The target is a bacterial HTH merR-type domain-containing protein: MAISGNPRMMAHDIARGLTNVTPASLKKYTPQDLKVLVNNLQIVLREIRGKQTPQGDLMALKQRNQHLQHINQAITIITNYAKKRKIQL

The starting binder is a nanobody, numbered sequentially along its chain: QVQLQESGGGLVQAGGSLRLSCAASGSILRIIEMGWYRQAPGKLRELVAAIANFAPPAYADSVKGRFTISRDNAKNTVYLQMNSLKAEDTAVYYCNAFIQTSSGLRDYWGQGTQVTVSS

Predicted structure:
Amino acid sequence: MAISGNPRMMAHDIARGLTNVTPASLKKYTPQDLKVLVNNLQIVLREIRGKQTPQGDLMALKQRNQHLQHINQAITIITNYAKKRKIQL
Amino acid sequence: QVQLQESGGGLVQAGGSLRLSCAASGSILRIIEMGWYRQAPGKLRELVAAIANFAPPAYADSVKGRFTISRDNAKNTVYLQMNSLKAEDTAVYYCNAFIQTSSGLRDYWGQGTQVTVSS
Repeated sequence: MAISGNPRMMAHDIARGLTNVTPASLKKYTPQDLKVLVNNLQIVLREIRGKQTPQGDLMALKQRNQHLQHINQAITIITNYAKKRKIQL
Repeated sequence: QVQLQESGGGLVQAGGSLRLSCAASGSILRIIEMGWYRQAPGKLRELVAAIANFAPPAYADSVKGRFTISRDNAKNTVYLQMNSLKAEDTAVYYCNAFIQTSSGLRDYWGQGTQVTVSS
């Protein structure tokens, strides 16, 4: 399935761990789909990094760090997939 | 261990220009995003500009059209060209980078460089 619907929403779902990015799942994506997805992942990462986390709220901090880790993992998978196939992102 | 080294701050007259530099060094696997924040006395630290691989540069509304962020990936260095400086740009400017190392993914901050704009 190509990126359909809202790619910003998909980036948020990836951050939350609700959608996995794997090399197998990327096979259905065009090079343009990969560019759009990685752009939206970077934007969501920027939003999460800019959001203030209340001091002493350990659950919010843990969730923030998990979301950032999920995004970074997805960007890494997409970047490696694109490199292997000589797709410029 | 990652270190950020800022340079280029100083005293300048209103309407003038400065160019800030920030070099990242150490055991870096990947730089996710680099940028500049600033903090004036009595104010919260605010984002000035950020640059990343997969999104356009971001700028605070107050600096759009006057400041330009750029980078040299070979040197892991980001630059902030600050033109048409105003008194309200006076602040300590901090380099920031979100970096992947073998120890994980985290923010790194420079020591800060003072920019003072006189009227």

All structures and binding effects described here come from computation, and none has been measured.

Applied to the starting binder, our first template, the CDR3 substitutions N96Y, F98W and L105Y are predicted to strongly disfavor binding. In the template, N96 hydrogen-bonds to target R49, F98 lies against target L45, R49 and L68, and L105 rests on target N72. The variant has no reliable docking. Three enlarged side chains may crowd this surface, though none can be blamed individually.

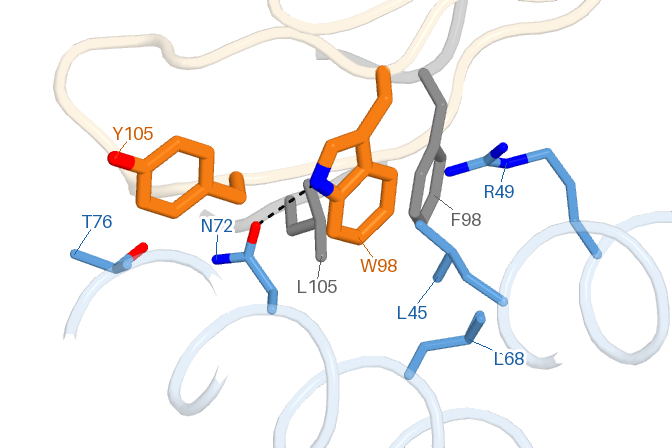
F98W and L105Y near target L45, R49, L68 and N72, with old side chains gray, new ones orange and target residues blue. Only one of the repeated predictions is pictured each time, with dashes for its possible hydrogen bonds; only those that persist from model to model count as bonds in the text.

L105V is predicted to strengthen binding to the target. The shorter valine keeps the contact with target N72, while binder D107, already paired with target R49, gains a salt bridge to target R64. Trimming the side chain may let CDR3 settle into a better position. This variant becomes the template.

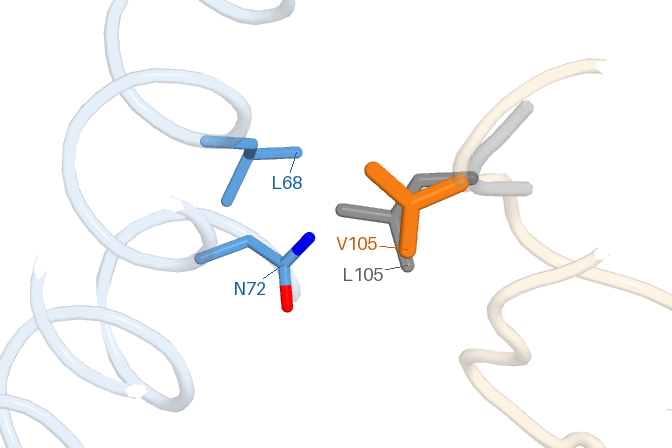
L105V beside target L68 and N72.

In this binder, F98W with D107Y is predicted to be highly detrimental. Tyrosine removes the charge that paired D107 with target R49 and R64, and tryptophan adds bulk where F98 met target L45 and L68. Either could explain why the model finds no convincing pose.

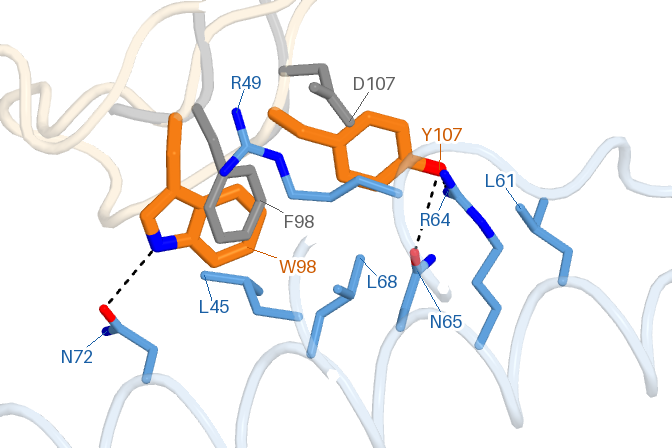
F98W and D107Y among target L45, R49, R64 and L68.

Applied to the template, R30S, A52G and A55V together strongly disfavor binding in the prediction. CDR1 residue R30 had hydrogen-bonded to target N72 and T76, and both CDR2 alanines sat against target Q42. Serine has far less reach, glycine loses a methyl group and valine needs more room, but without a dependable pose these effects cannot be separated.

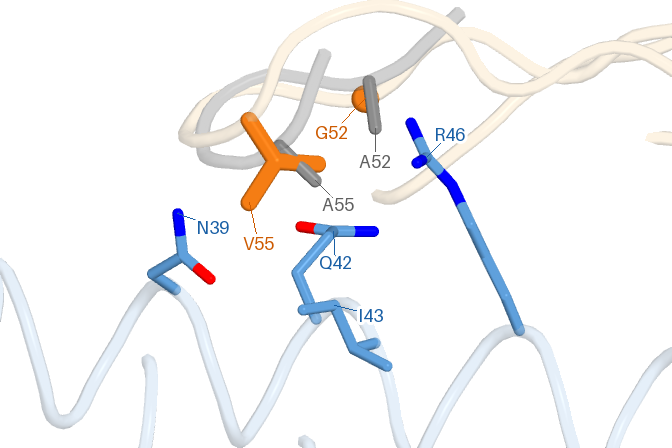
A55V and A52G near target N39, Q42 and R46.

The CDR2 pair A52M and A58T greatly weakens predicted binding. The alanines lay against target Q42 and R46, respectively, and their replacements yield no trustworthy complex. I suspect that CDR2 approaches the target helix too closely for one or both larger side chains.

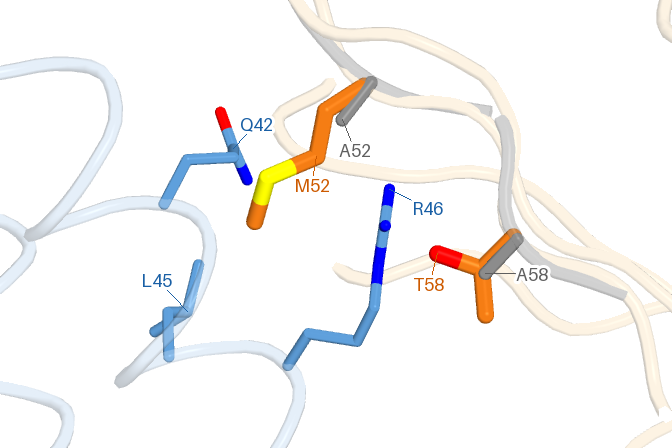
A52M and A58T, laid onto the template's pose, near target Q42 and R46.

For this binder, I32T with N96H is predicted to be very detrimental. I32 in CDR1 only grazed target Q42, L45 and N72, whereas N96 hydrogen-bonded to target R49. Histidine may fail to reproduce that bond, although the variant's placement is too uncertain to tell.

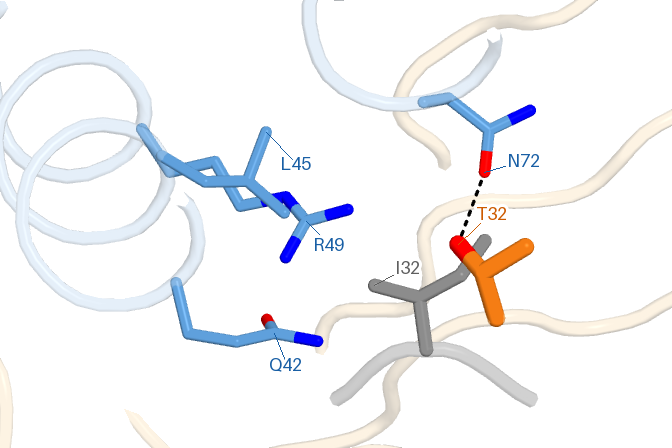
I32T near target Q42, L45 and N72.

Applied to the template, F54V is predicted to disfavor binding. The CDR2 phenylalanine covered target V38, Q42, I75, T79 and L89, with a backbone hydrogen bond to target N39. Valine reaches only V38. Hydrogen bonds from binder R30 and Q100 to target N72, and from the binder's P56 backbone to target R46, also disappear. The ring seems both to fill a largely nonpolar patch and to steady the wider interface.

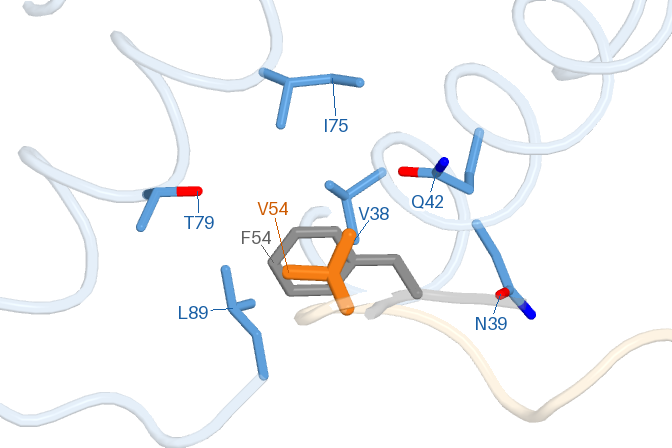
F54V against target V38, Q42, I75, T79 and L89.

D107S is predicted to weaken binding sharply. Aspartate formed salt bridges with target R49 and R64, and with neutral serine no credible pose remains. Because this substitution comes alone, it is good evidence that the carboxylate matters beside these arginines.

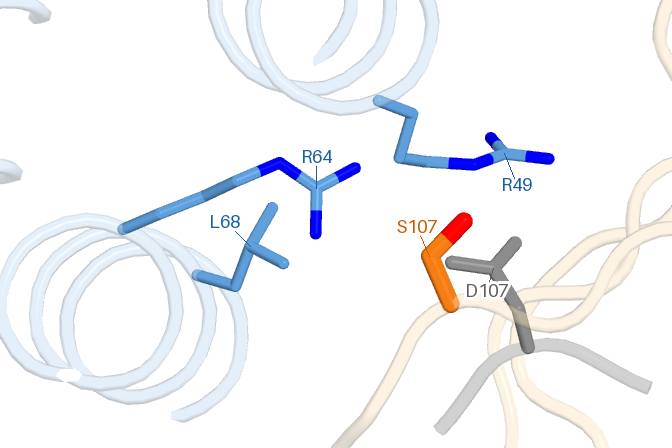
D107S near target R49, R64 and L68.

In this binder, A58G, F98L and D107P are together predicted to be severely detrimental, and the docking becomes unreliable. Glycine gives up the methyl group that touched target R46, leucine offers less surface to target L45, R49 and L68, and proline cannot pair with target R49 or R64. Losing the charge at 107 could suffice, so we learn little about the other two.

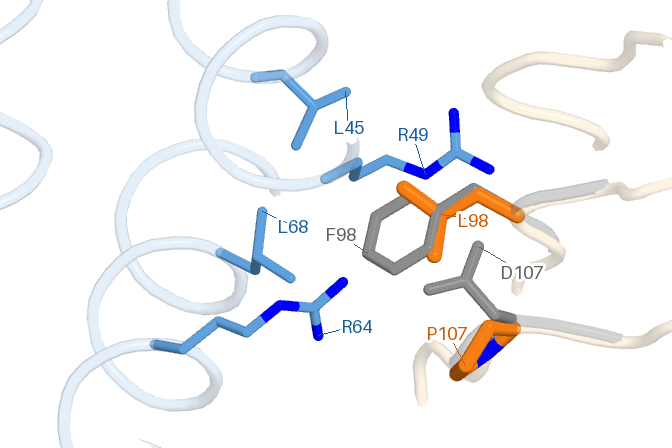
F98L and D107P, laid onto the template's pose, near target L45, R49, R64 and L68.

Applied to the template, the CDR1 substitutions R30K and E33D favor binding in the model. Lysine makes no lasting contact, giving up arginine's hydrogen bonds to target N72 and T76. Aspartate keeps both salt bridges to target R46 and R49, but lies against R49 instead of R46. The framework joins in, with binder Y37 meeting target G50 and hydrogen-bonding to the R46 backbone, and binder L47 touching R46. This apparently outweighs the lost contacts of binder A52 with target Q42 and of binder F54 with target N39 and L89. The variant becomes the template.

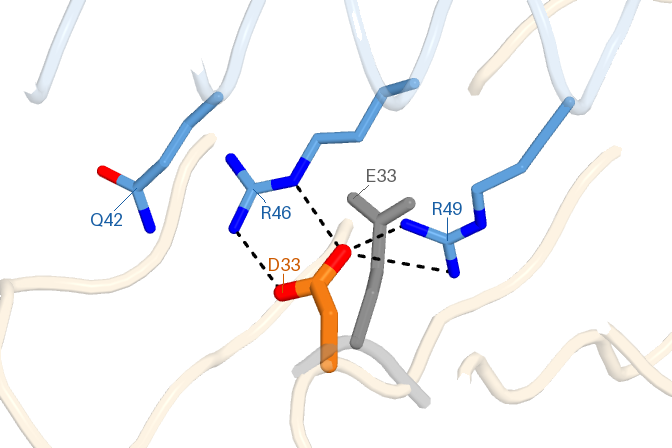
E33D beside target Q42, R46 and R49.

L29S, D33E and R106G together leave predicted binding about unchanged. Binder positions 29 and 106 make no steady contact before or after, and glutamate keeps both salt bridges while leaning on target R46 again. The Y37 and L47 framework contacts go, while binder K30 bonds to target T76, and binder A52 and F54 regain target Q42 and N39. The exchange looks even, and the template stays.

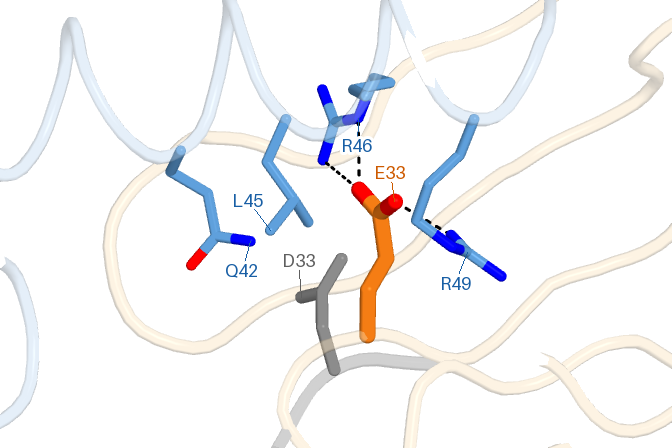
D33E among target Q42, L45, R46 and R49.

Made alone in this binder, D33E is predicted to be strongly detrimental. Glutamate retains the salt bridges to target R46 and R49 and lies against both, so the contacts do not explain the drop. Since the previous variant tolerates the same substitution, the preferred length of this acid seems to depend on the rest of the binder.

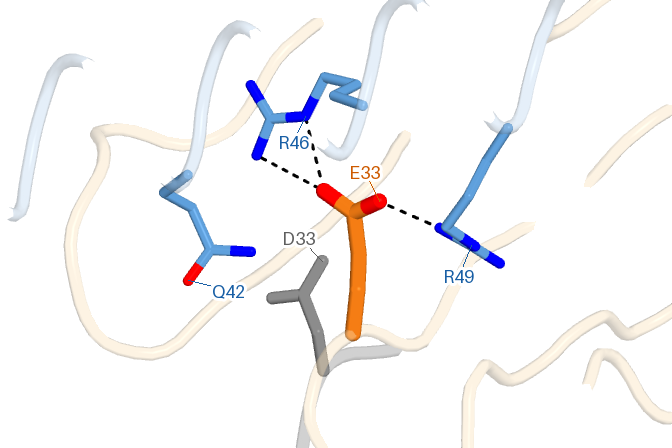
D33E with target Q42, R46 and R49.

Applied to the template, F54P, F98W and V105T are predicted to disfavor binding heavily, leaving no well-defined complex. Proline removes the ring covering target V38, Q42, I75 and T79, tryptophan enlarges the side chain facing target L45, R49, L68 and N72, and threonine replaces a valine that only brushed N72. Given F54V, the missing ring is a likely contributor.

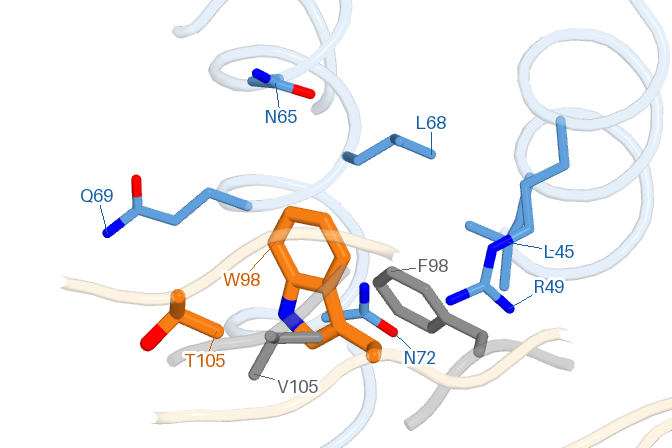
F98W and V105T near target L45, R49, L68 and N72.

F54Q, A58Y and D107P together greatly weaken predicted binding. Glutamine puts a polar group where F54 covered target V38 and I75, tyrosine adds bulk where A58 skimmed target R46, and proline forfeits D107's contact with target R49 and salt bridge to target R64. No pose is dependable, consistent with the earlier single substitutions at 54 and 107.

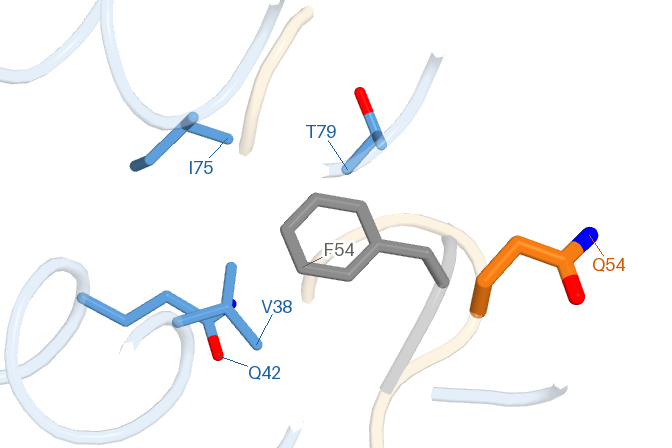
F54Q, laid onto the template's pose, near target V38, Q42, I75 and T79.

For this binder, A50P, A58V and A97L are predicted to be highly detrimental. The contacts hardly change: binder position 50 still rests on target R46, 58 grazes R46, and 97 grazes target R49, while binder V105 gains target Q69. The cost may instead lie within the nanobody, perhaps from proline straining a strand.

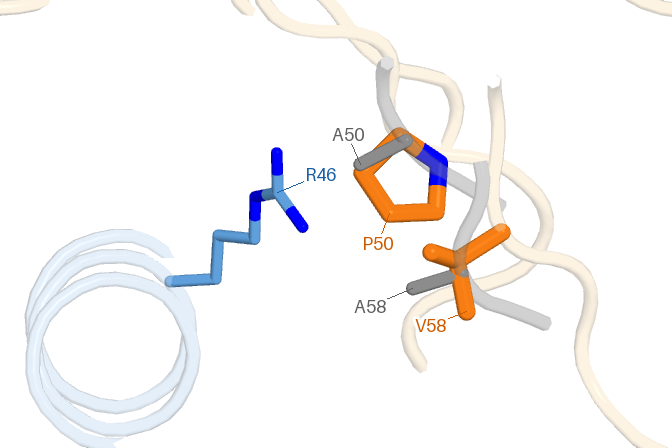
A50P and A58V beside target R46.

Applied to the template, I32T, D33E and F98L are predicted to favor binding. Threonine turns a glancing contact with target N72 into a hydrogen bond. Glutamate keeps the salt bridges to target R46 and R49 and reaches target Q42 as well. Leucine holds target L45, L68 and N72 but leaves R49, against which binder Y37 and N96 now lie, and binder K30 bonds to target T76. Each substitution appeared earlier in a poorer variant, so the credit belongs to the combination, which is carried forward.

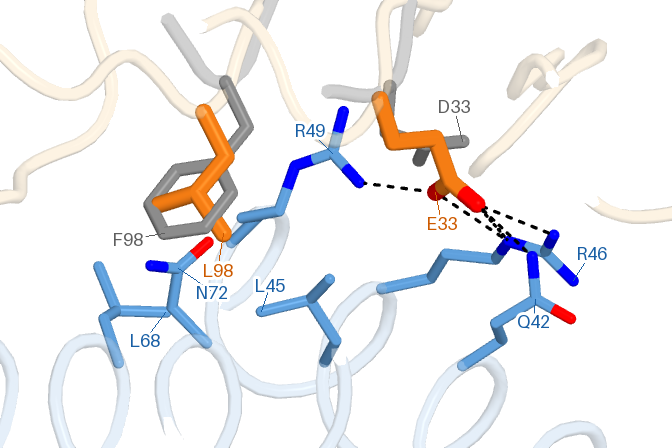
F98L and D33E among target Q42, L45, R46, R49, L68 and N72.

That variant is the best of the run, with a confidently modelled interface and far better predicted binding than the start. It carries R30K, I32T, F98L and L105V, with glutamate restored at 33: QVQLQESGGGLVQAGGSLRLSCAASGSILKITEMGWYRQAPGKLRELVAAIANFAPPAYADSVKGRFTISRDNAKNTVYLQMNSLKAEDTAVYYCNALIQTSSGVRDYWGQGTQVTVSS

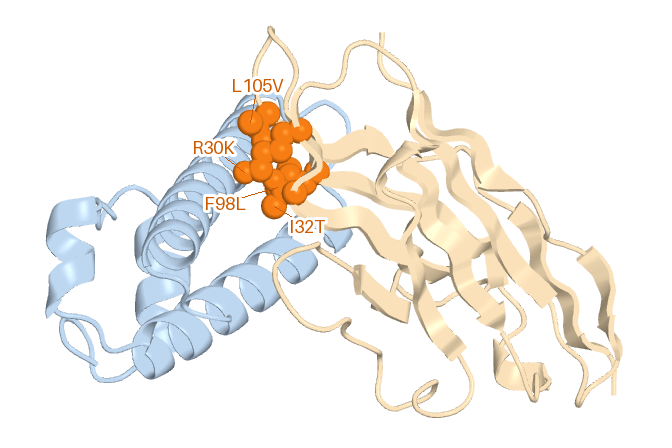
The final complex, with the target pale blue, the binder pale orange and side chains that differ from the start as orange spheres.

The predictions favor a binder that meets this target's arginines with acids: one at 33 for target R46 and R49, its best length depending on context, and aspartate at 107 for target R64. Binder Y37, N96 and W109 further surround target R49. They also favor phenylalanine at 54 over target V38, I75 and T79, leucine or phenylalanine at 98 against target L45 and L68, and compact valine at 105. In the best model, binder T32 and K30 supply hydrogen bonds to target N72 and T76.

The clearest things to avoid are neutralizing 107 and removing the ring at 54. Tryptophan at 98, rings at 96 and replacements for the CDR2 alanines appear only in variants with much weaker predicted binding, but always alongside other substitutions, so those warnings are less certain.